Engineer: The target is a DUF4274 domain-containing protein from Sphingomonas: MLDGEIDIADAADVAGVKSCGDPALWHEAAMAALAYRGDPHDFLPWVLQQPETDRATAGWIFLWAEGSLYLRGETDFPLDHVAGAKMLELFGAVCARSQGIGFVNDALGLDRDFDGERRKCLAIIQNGEVAPGIVAPAALLARPFGPPRTDGRFTLDDGIIVCEGLA

The starting design is a 77-residue minibinder: GESFEEIQEKQMKRLKKDMEEILKEVEEKGKTSKEDVAEIIAERFKDQSASFIYIVFKFFLYFLKENGLDNEEFFKN

Computed backbone of the complex, before any changes:
């Protein structure tokens, strides 16, 4: 049982997040990892492999990291650096998931302003502009994500997940 | 759910001092290639994941634009 504060930089906290099995918590953990705290315990690749991971979580990873640049082969980061290679692996995992097992859960949504990047990515796909060798995540991006669905259980405070009464 | 813009604003505020110091180090060392900047960022955030270092690099590019520094001109070796 998780309560209080969760720091995905803490190995025990990550283990608890994984074992909790709550896709809404996984969504918050993915945001904390990629946007705030870093991912020293590799939560991001793990979450992309879980059958129950919400479509919005994969969408968040792809769109926040500006997947349109990936699709065009135009990421500005030096690709021979380990950080570039690792991010390419995350983009690839999202795309493989979209082409493979897909998403049984599509309940969490994303803020409307992620829709701009979604539409940009779709236009790249529809116009045949995807760089050679990249498998486009068409199914992931085919429709809007809907508004974010919060039940008030989690708040991010500078990347720390504050739990408000996990059931 | 925070919006894209809300997260970007929070991270730019949180990372502002880091961006300023990275820019200062880049300029003091004359190391303006993307490879050099990536190494400086990686060293500064060496306890962070590779994916986070990638994101910080993107924020550095945004930081340059907000400060009137053209990315193409800045990285022209």
């Amino acid at each position: 049982m998780l309560d209080g504060e969760i720091d995905i930089a803490d190995a025990a906290d990550v283990a608890g997040v994984k074992s909790c099995g709550d896709p809404a918590l996984w969504h918050e953990a993915a945001m904390a990892a990629l946007a705030y705290r870093g991912d020293p315990h590799d939560f991001l690749p793990w979450v992309l492999q879980q059958p129950e991971t919400d479509r919005a979580t994969a969408g968040w990873i792809f769109l926040w990291a500006e997947g349109s640049l990936y699709l065009r082969g135009e990421t500005d980061f030096p690709l021979d650096h380990v950080a570039g290679a690792k991010m390419l692996e995350l983009f690839g995992a999202v795309c493989a998931r979209s082409q493979g097992i897909g998403f049984v859960n599509d309940a969490l949504g994303l803020d409307r302003d992620f829709d701009g990047e979604r539409r940009k990515c779709l236009a790249i796909i529809q116009n045949g502009e995807v760089a050679p060798g990249i498998v486009a995540p068409a199914a992931l991006l085919a429709r809007p994500f809907g508004p974010p669905r919060t039940d008030g259980r989690f708040t991010l405070d500078d990347g720390i997940i504050v739990c408000e009464g996990l059931a | 759910g925070e919006s894209f813009e809300e997260i970007q604003e929070k991270q730019m505020k949180r990372l502002k001092k880091d961006m300023e110091e990275i820019l200062k180090e880049v300029e003091e060392k004359g190391k303006t290639s993307k490879e050099d900047v990536a190494e400086i960022i990686a060293e500064r955030f060496k306890d962070q994941s590779a994916s986070f270092i990638y994101i910080v690099f993107k924020f550095f590019l945004y930081f340059l634009k907000e400060n009137g520094l053209d990315n193409e001109e800045f990285f022209k070796n």

Where does it sit?

Analyst: Binder helix 1 lies against the target's Y36, W60 and W64, near its acidic D113 and D158. Helix 2 meets the target's loop around P78, and helix 3 runs across target L34, F77 and M87. Every structure and change in binding here is computed, not measured.

Engineer: Would it bind better or worse after E to G at position 35?

Analyst: Far better, by prediction. Binder E35, in helix 2, packs on target P78 but puts its negative charge near target D80. Glycine only grazes that proline, so the gain probably comes from relieving repulsion. This mutant becomes the template, the design that further swaps build on.

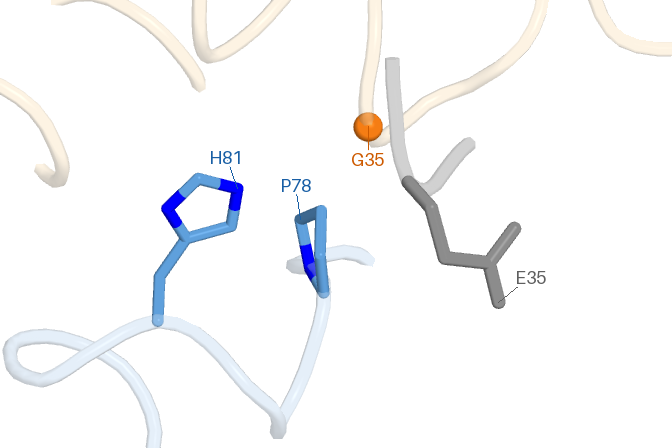
E to G at position 35 near target P78 and H81, with the old side chain gray, the new one orange and target residues blue. Each close-up shows one of several predicted models, with close polar atoms joined by dashes; only those that persist from model to model count as bonds in the text.

Engineer: What do Q to F at position 11, A to M at 38 and Y to W at 54 do to the complex's strength?

Analyst: They weaken it greatly in the model. Binder M38 and W54 add contacts, W54 reaching target A65 and F91, but F11 loses glutamine's hydrogen bond to the target's A35 backbone. The pose shifts, and helix 1 loses backbone bonds to target D113. The added bulk may not fit.

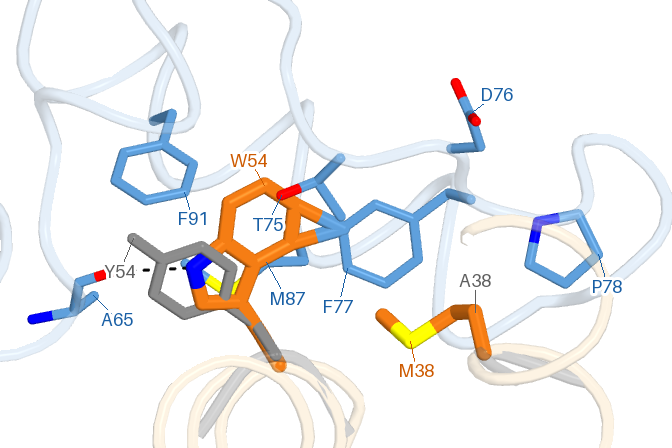
Y to W at position 54 and A to M at 38 near target F77, P78 and M87, with the old binder laid onto the new pose.

Engineer: With K to E at position 10, Q to M at 11 and F to R at 52, is it a stronger or weaker binder?

Analyst: Much weaker, as predicted. Binder R52 leaves target R37, where phenylalanine packs, and bonds to the target's A35 backbone. Binder M11 loses its hydrogen bond, and E10 adds acid facing an acidic protein. Either charge change could be responsible.

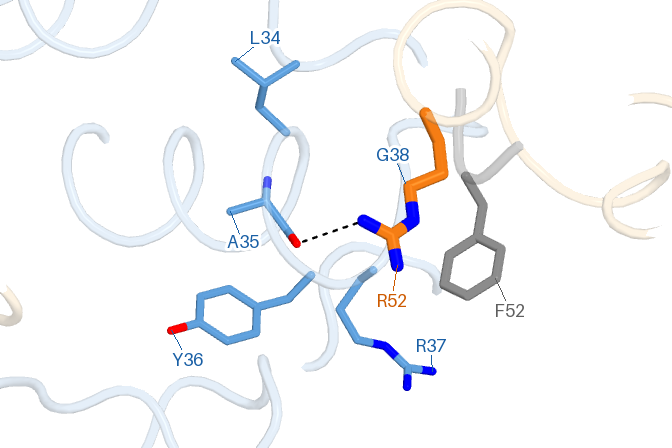
F to R at position 52 beside target A35, R37 and G38.

Engineer: Would it lose grip with G to S at position 1 and S to T at 51?

Analyst: No, its predicted grip tightens. Binder S1 settles on target M31. Binder T51, in helix 3, still packs on target G38 and D39, though without serine's hydrogen bond. Snugger packing may explain it, but neither swap is isolated. Both enter the template.

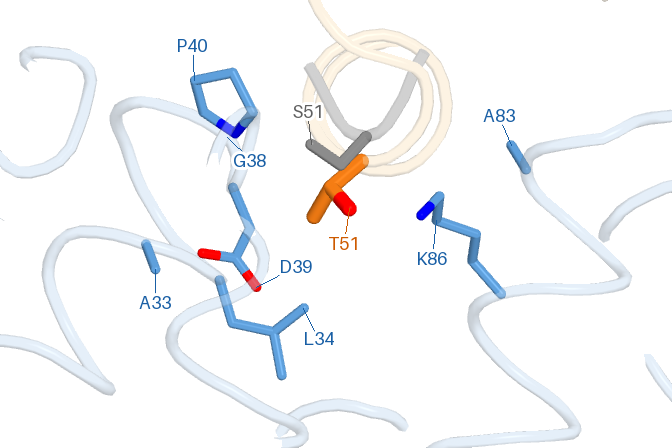
S to T at position 51 beside target G38 and D39.

Engineer: Better or worse after G to K at position 35 and A to P at 50?

Analyst: Neither, it should be similar. Binder K35 forms a salt bridge with target D80, while binder K34 loses one with target D76. Proline keeps alanine's contacts with target V82, A83 and K86. The template stays.

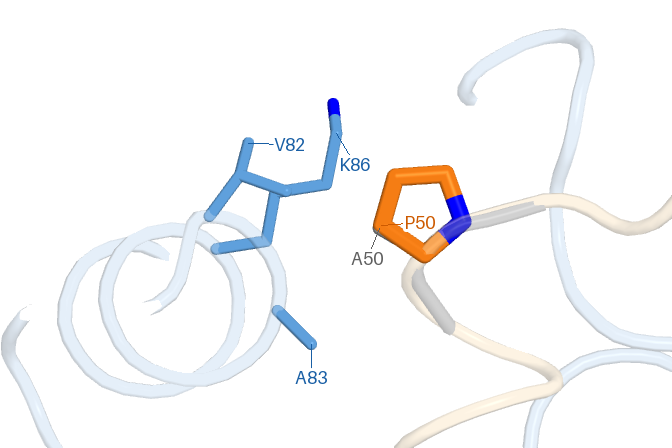
A to P at position 50 against target V82, A83 and K86.

Engineer: What do S to G at position 3 and R to K at 14 do to its strength?

Analyst: Nothing notable in the prediction. Glycine gives up serine's packing on target D111, while lysine keeps the positive charge and pairs with target D158. Neither is kept.

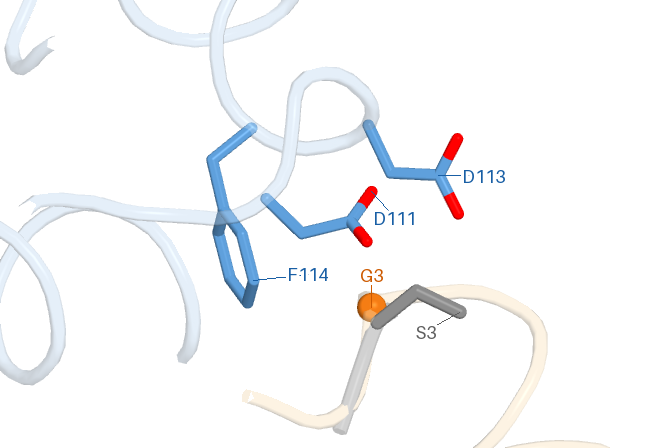
S to G at position 3 near target D111, D113 and F114.

Engineer: Stronger or weaker with F to E at position 4 and F to I at 59?

Analyst: Neither; the computed binding is comparable. Binder E4 still packs on target W64 and F114, while I59 loses touch with that tryptophan. Neither aromatic ring seems essential, and the template is unchanged.

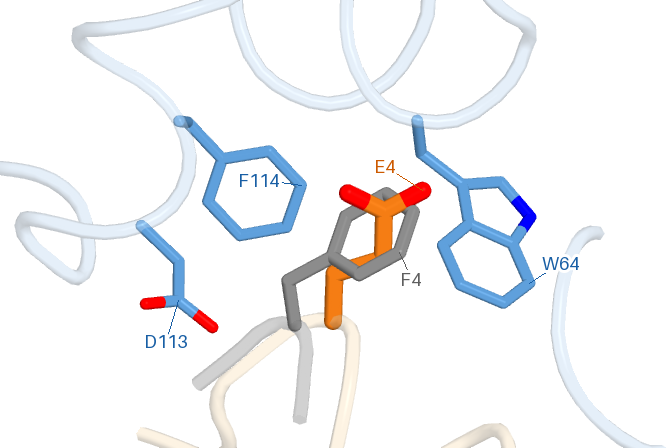
F to E at position 4 beside target W64, D113 and F114.

Engineer: Would it lose grip with Y to T at position 54 and I to Y at 55?

Analyst: Yes, the modelled grip loosens sharply. Both helix 3 positions lose their packing on target L34, and position 55 also trades target Y36 for W64. Shrinking one side chain while enlarging its neighbour probably spoils the fit on this hydrophobic patch.

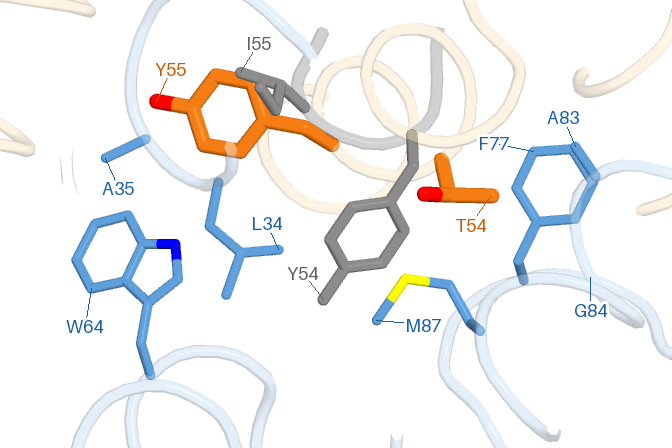
Y to T at position 54 and I to Y at 55 near target L34, W64, F77 and M87.

Engineer: Better or worse after G to K at position 35, E to D at 39 and A to P at 50?

Analyst: It should be similar, so the template holds. Binder K35 rests on target D80 without a salt bridge, either acid at 39 only brushes target H81, and proline keeps most of alanine's packing.

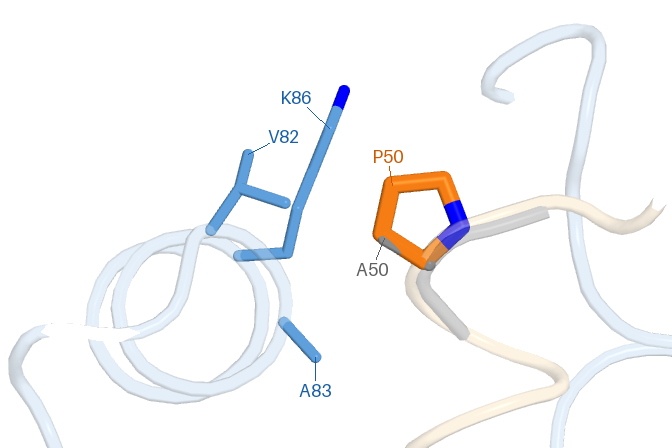
A to P at position 50 near target V82, A83 and K86.

Engineer: What do S to R at position 1, Y to N at 54 and F to Y at 59 do to the complex?

Analyst: They are predicted to weaken it considerably. Binder R1 gains hydrogen bonds to target H27 and R149 and a salt bridge with target E28. But N54 loses target L34, and Y59 eases off target W64. I suspect the missing tyrosine at 54 outweighs those polar gains.

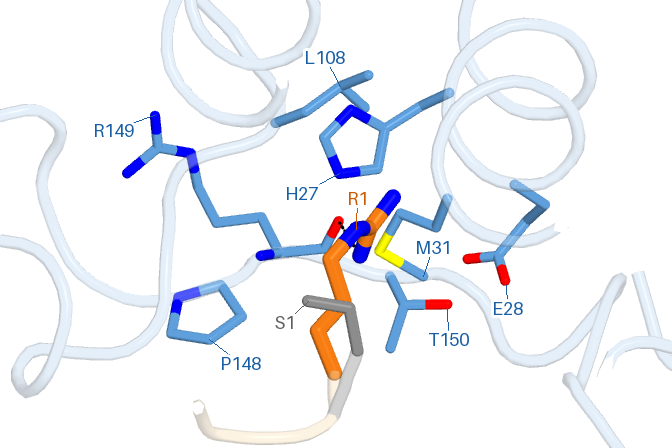
S to R at position 1 near target H27, E28, P148 and R149.

Engineer: Stronger or weaker with Q to M at position 11 alone?

Analyst: Neither, in the model. Methionine keeps the packing on target Y36 and drops the bond to the target's A35 backbone, so that bond looks dispensable. The earlier loss involving this swap therefore points toward positions 10 or 52. The template keeps glutamine.

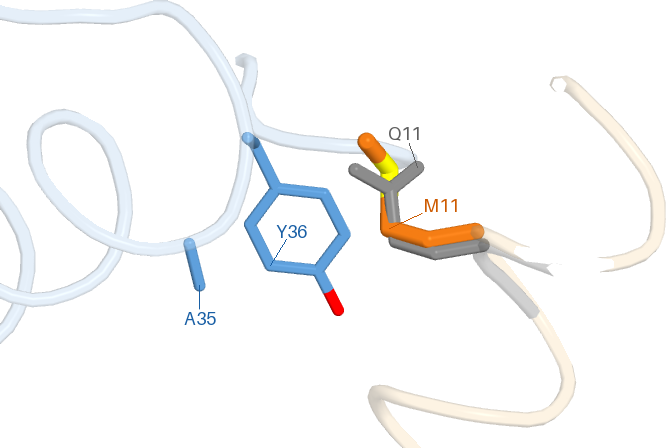
Q to M at position 11 beside target A35 and Y36.

Engineer: Would it lose grip with F to K at position 4, K to R at 34 and D to E at 36?

Analyst: No, its grip is expected to tighten. Binder K4 keeps phenylalanine's packing on target W64 and F114 and adds target D113, whose charge plausibly suits it. Binder R34 stays on target P78 without the bridge to target D76, and position 36 has no steady contact either way. Binder R14 also gains a bridge to target D158. The credit can't be divided, and all three join the template.

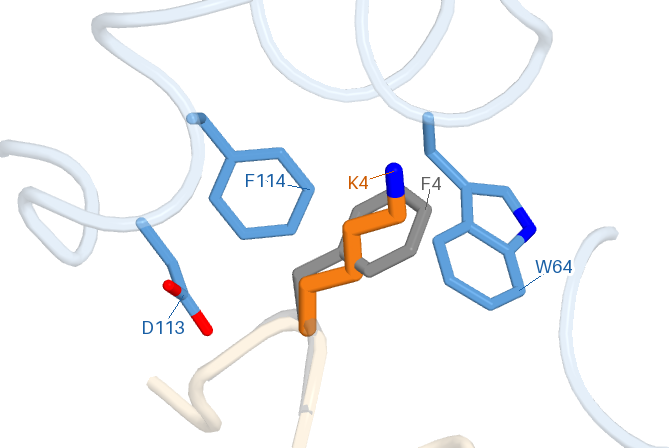
F to K at position 4 against target W64, D113 and F114.

Engineer: Better or worse after K to E at position 10 and S to A at 49?

Analyst: Far worse, according to the prediction. Binder E10 hydrogen-bonds to target Y36 where lysine packs, but reverses the charge. Alanine loses serine's bond to the target's D39 backbone, although binder T51 picks one up. The contacts alone don't explain so large a drop.

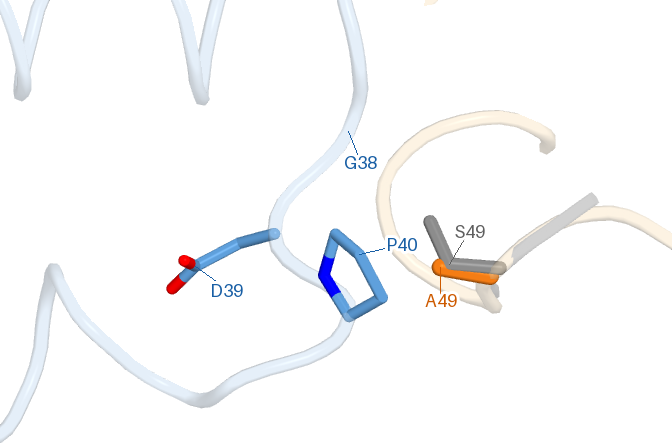
S to A at position 49 beside target G38, D39 and P40.

Engineer: What does Q to D at position 11 do to its strength?

Analyst: It weakens the modelled complex greatly. Aspartate abandons target A35 and W64 for a salt bridge with target R112, and binder E2, S3 and K4 all lose contacts. Since methionine is tolerated, a short, charged side chain seems to pull helix 1 out of place.

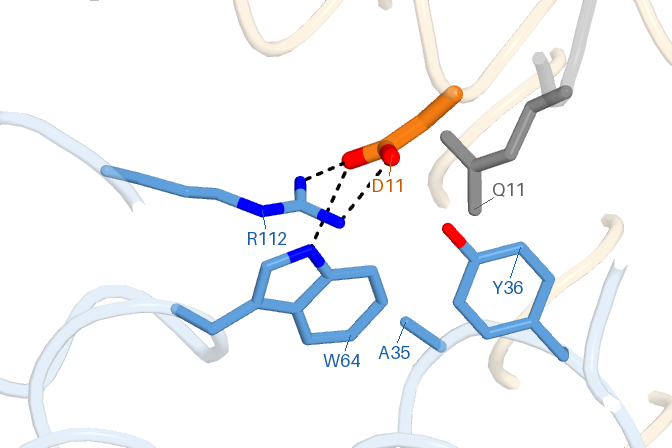
Q to D at position 11 with target A35, Y36, W64 and R112.

Engineer: Stronger or weaker with Q to F at position 8, S to N at 49 and I to L at 55?

Analyst: Much weaker, as computed. Binder F8 packs on target W64, and N49 keeps serine's hydrogen bond. However, L55 loses target L34 and A35, and binder R14 loses its bridge. Isoleucine's shape may matter, though it isn't tested alone.

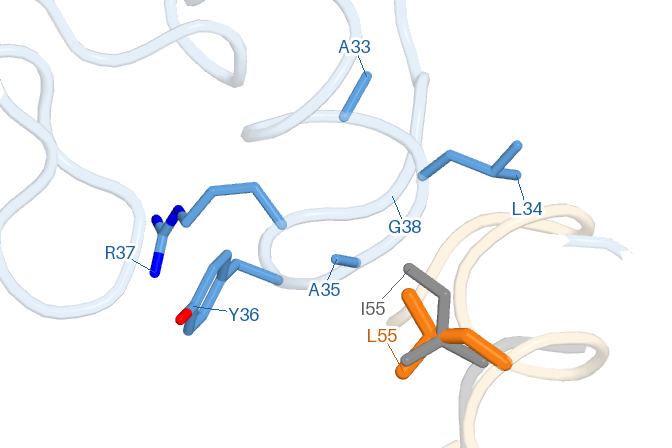
I to L at position 55 near target L34, A35 and Y36.

Engineer: Would it lose grip with K to M at position 4, A to L at 50 and K to Q at 58?

Analyst: Yes, the predicted grip loosens. Binder M4 and L50 keep the old contacts, but Q58 forfeits salt bridges to target E66 and D76. Removing two positive charges near target acids is the likeliest cost.

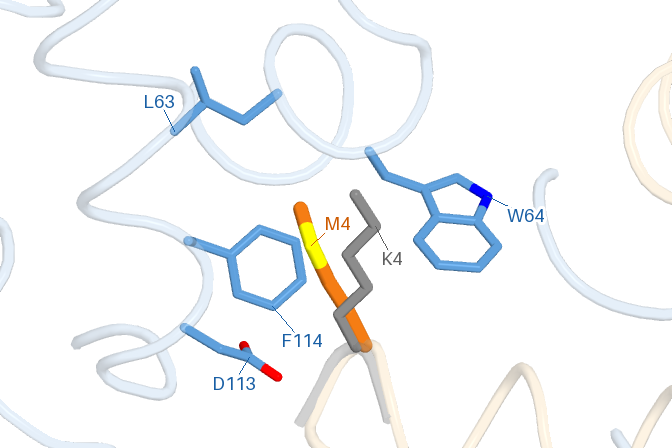
K to M at position 4 beside target W64, D113 and F114.

Engineer: Better or worse after K to E at position 4 and R to K at 14?

Analyst: Far worse, the model suggests. Binder K14 preserves the bridge to target D158, while E4 stops packing on target D113. Glutamate appears earlier in a neutral mutant, but there it replaces phenylalanine. Here it displaces a lysine, whose charge is probably useful.

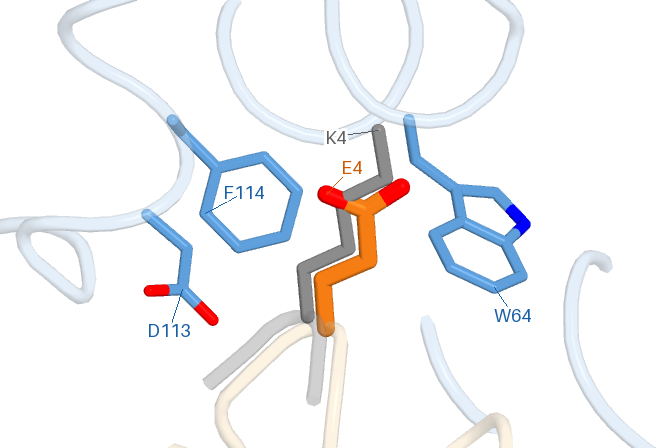
K to E at position 4 near target W64, D113 and F114.

Engineer: What do R to E at position 14, R to E at 34 and A to R at 38 do to the complex?

Analyst: They weaken it greatly in the prediction, which yields no reliable pose, so new contacts are unknown. In the template, binder R14 pairs with target D158, while R34 and A38 rest on target P78. Reversed charges and crowding are plausible causes.

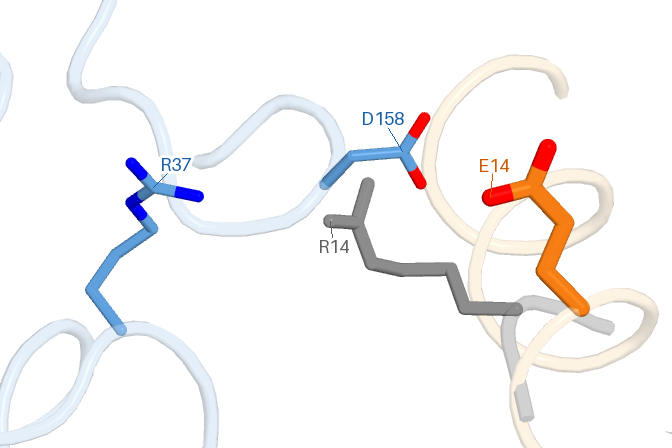
R to E at position 14 near target R37 and D158, with the mutant laid onto the template's pose.

Engineer: Which design comes out best?

Analyst: The template carrying S1, K4, R34, G35, E36 and T51, predicted to bind far better than the start, with a confidently modelled interface: SESKEEIQEKQMKRLKKDMEEILKEVEEKGKTSRGEVAEIIAERFKDQSATFIYIVFKFFLYFLKENGLDNEEFFKN

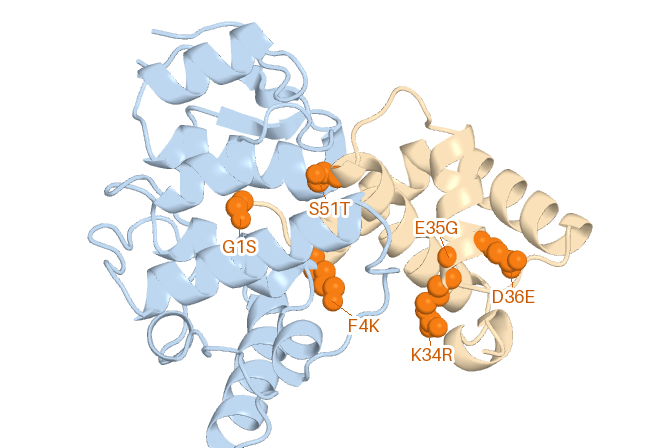
The final complex, with the target pale blue, the binder pale orange and the side chains that differ from the start as orange spheres.

Engineer: So what does this target want?

Analyst: The predictions favor a hydrophobic centre flanked by positive charge. Binder Y54 and I55 cover target L34 and its surroundings, and every mutant altering either fares much worse, though always alongside other swaps. Binder I7 packs on the target's aromatics, and S49 and T51 hold its loop around D39.

Around that centre, they favor lysine at binder position 4 by target D113, a basic residue at 14 by target D158, and lysine at 58 by target E66 and D76. Position 11 suits glutamine or methionine, and 35 glycine or lysine. Avoid acids at 11 and 35, probably also at 4, 10 and 14, and don't trade central packing for extra polar contacts at the edge.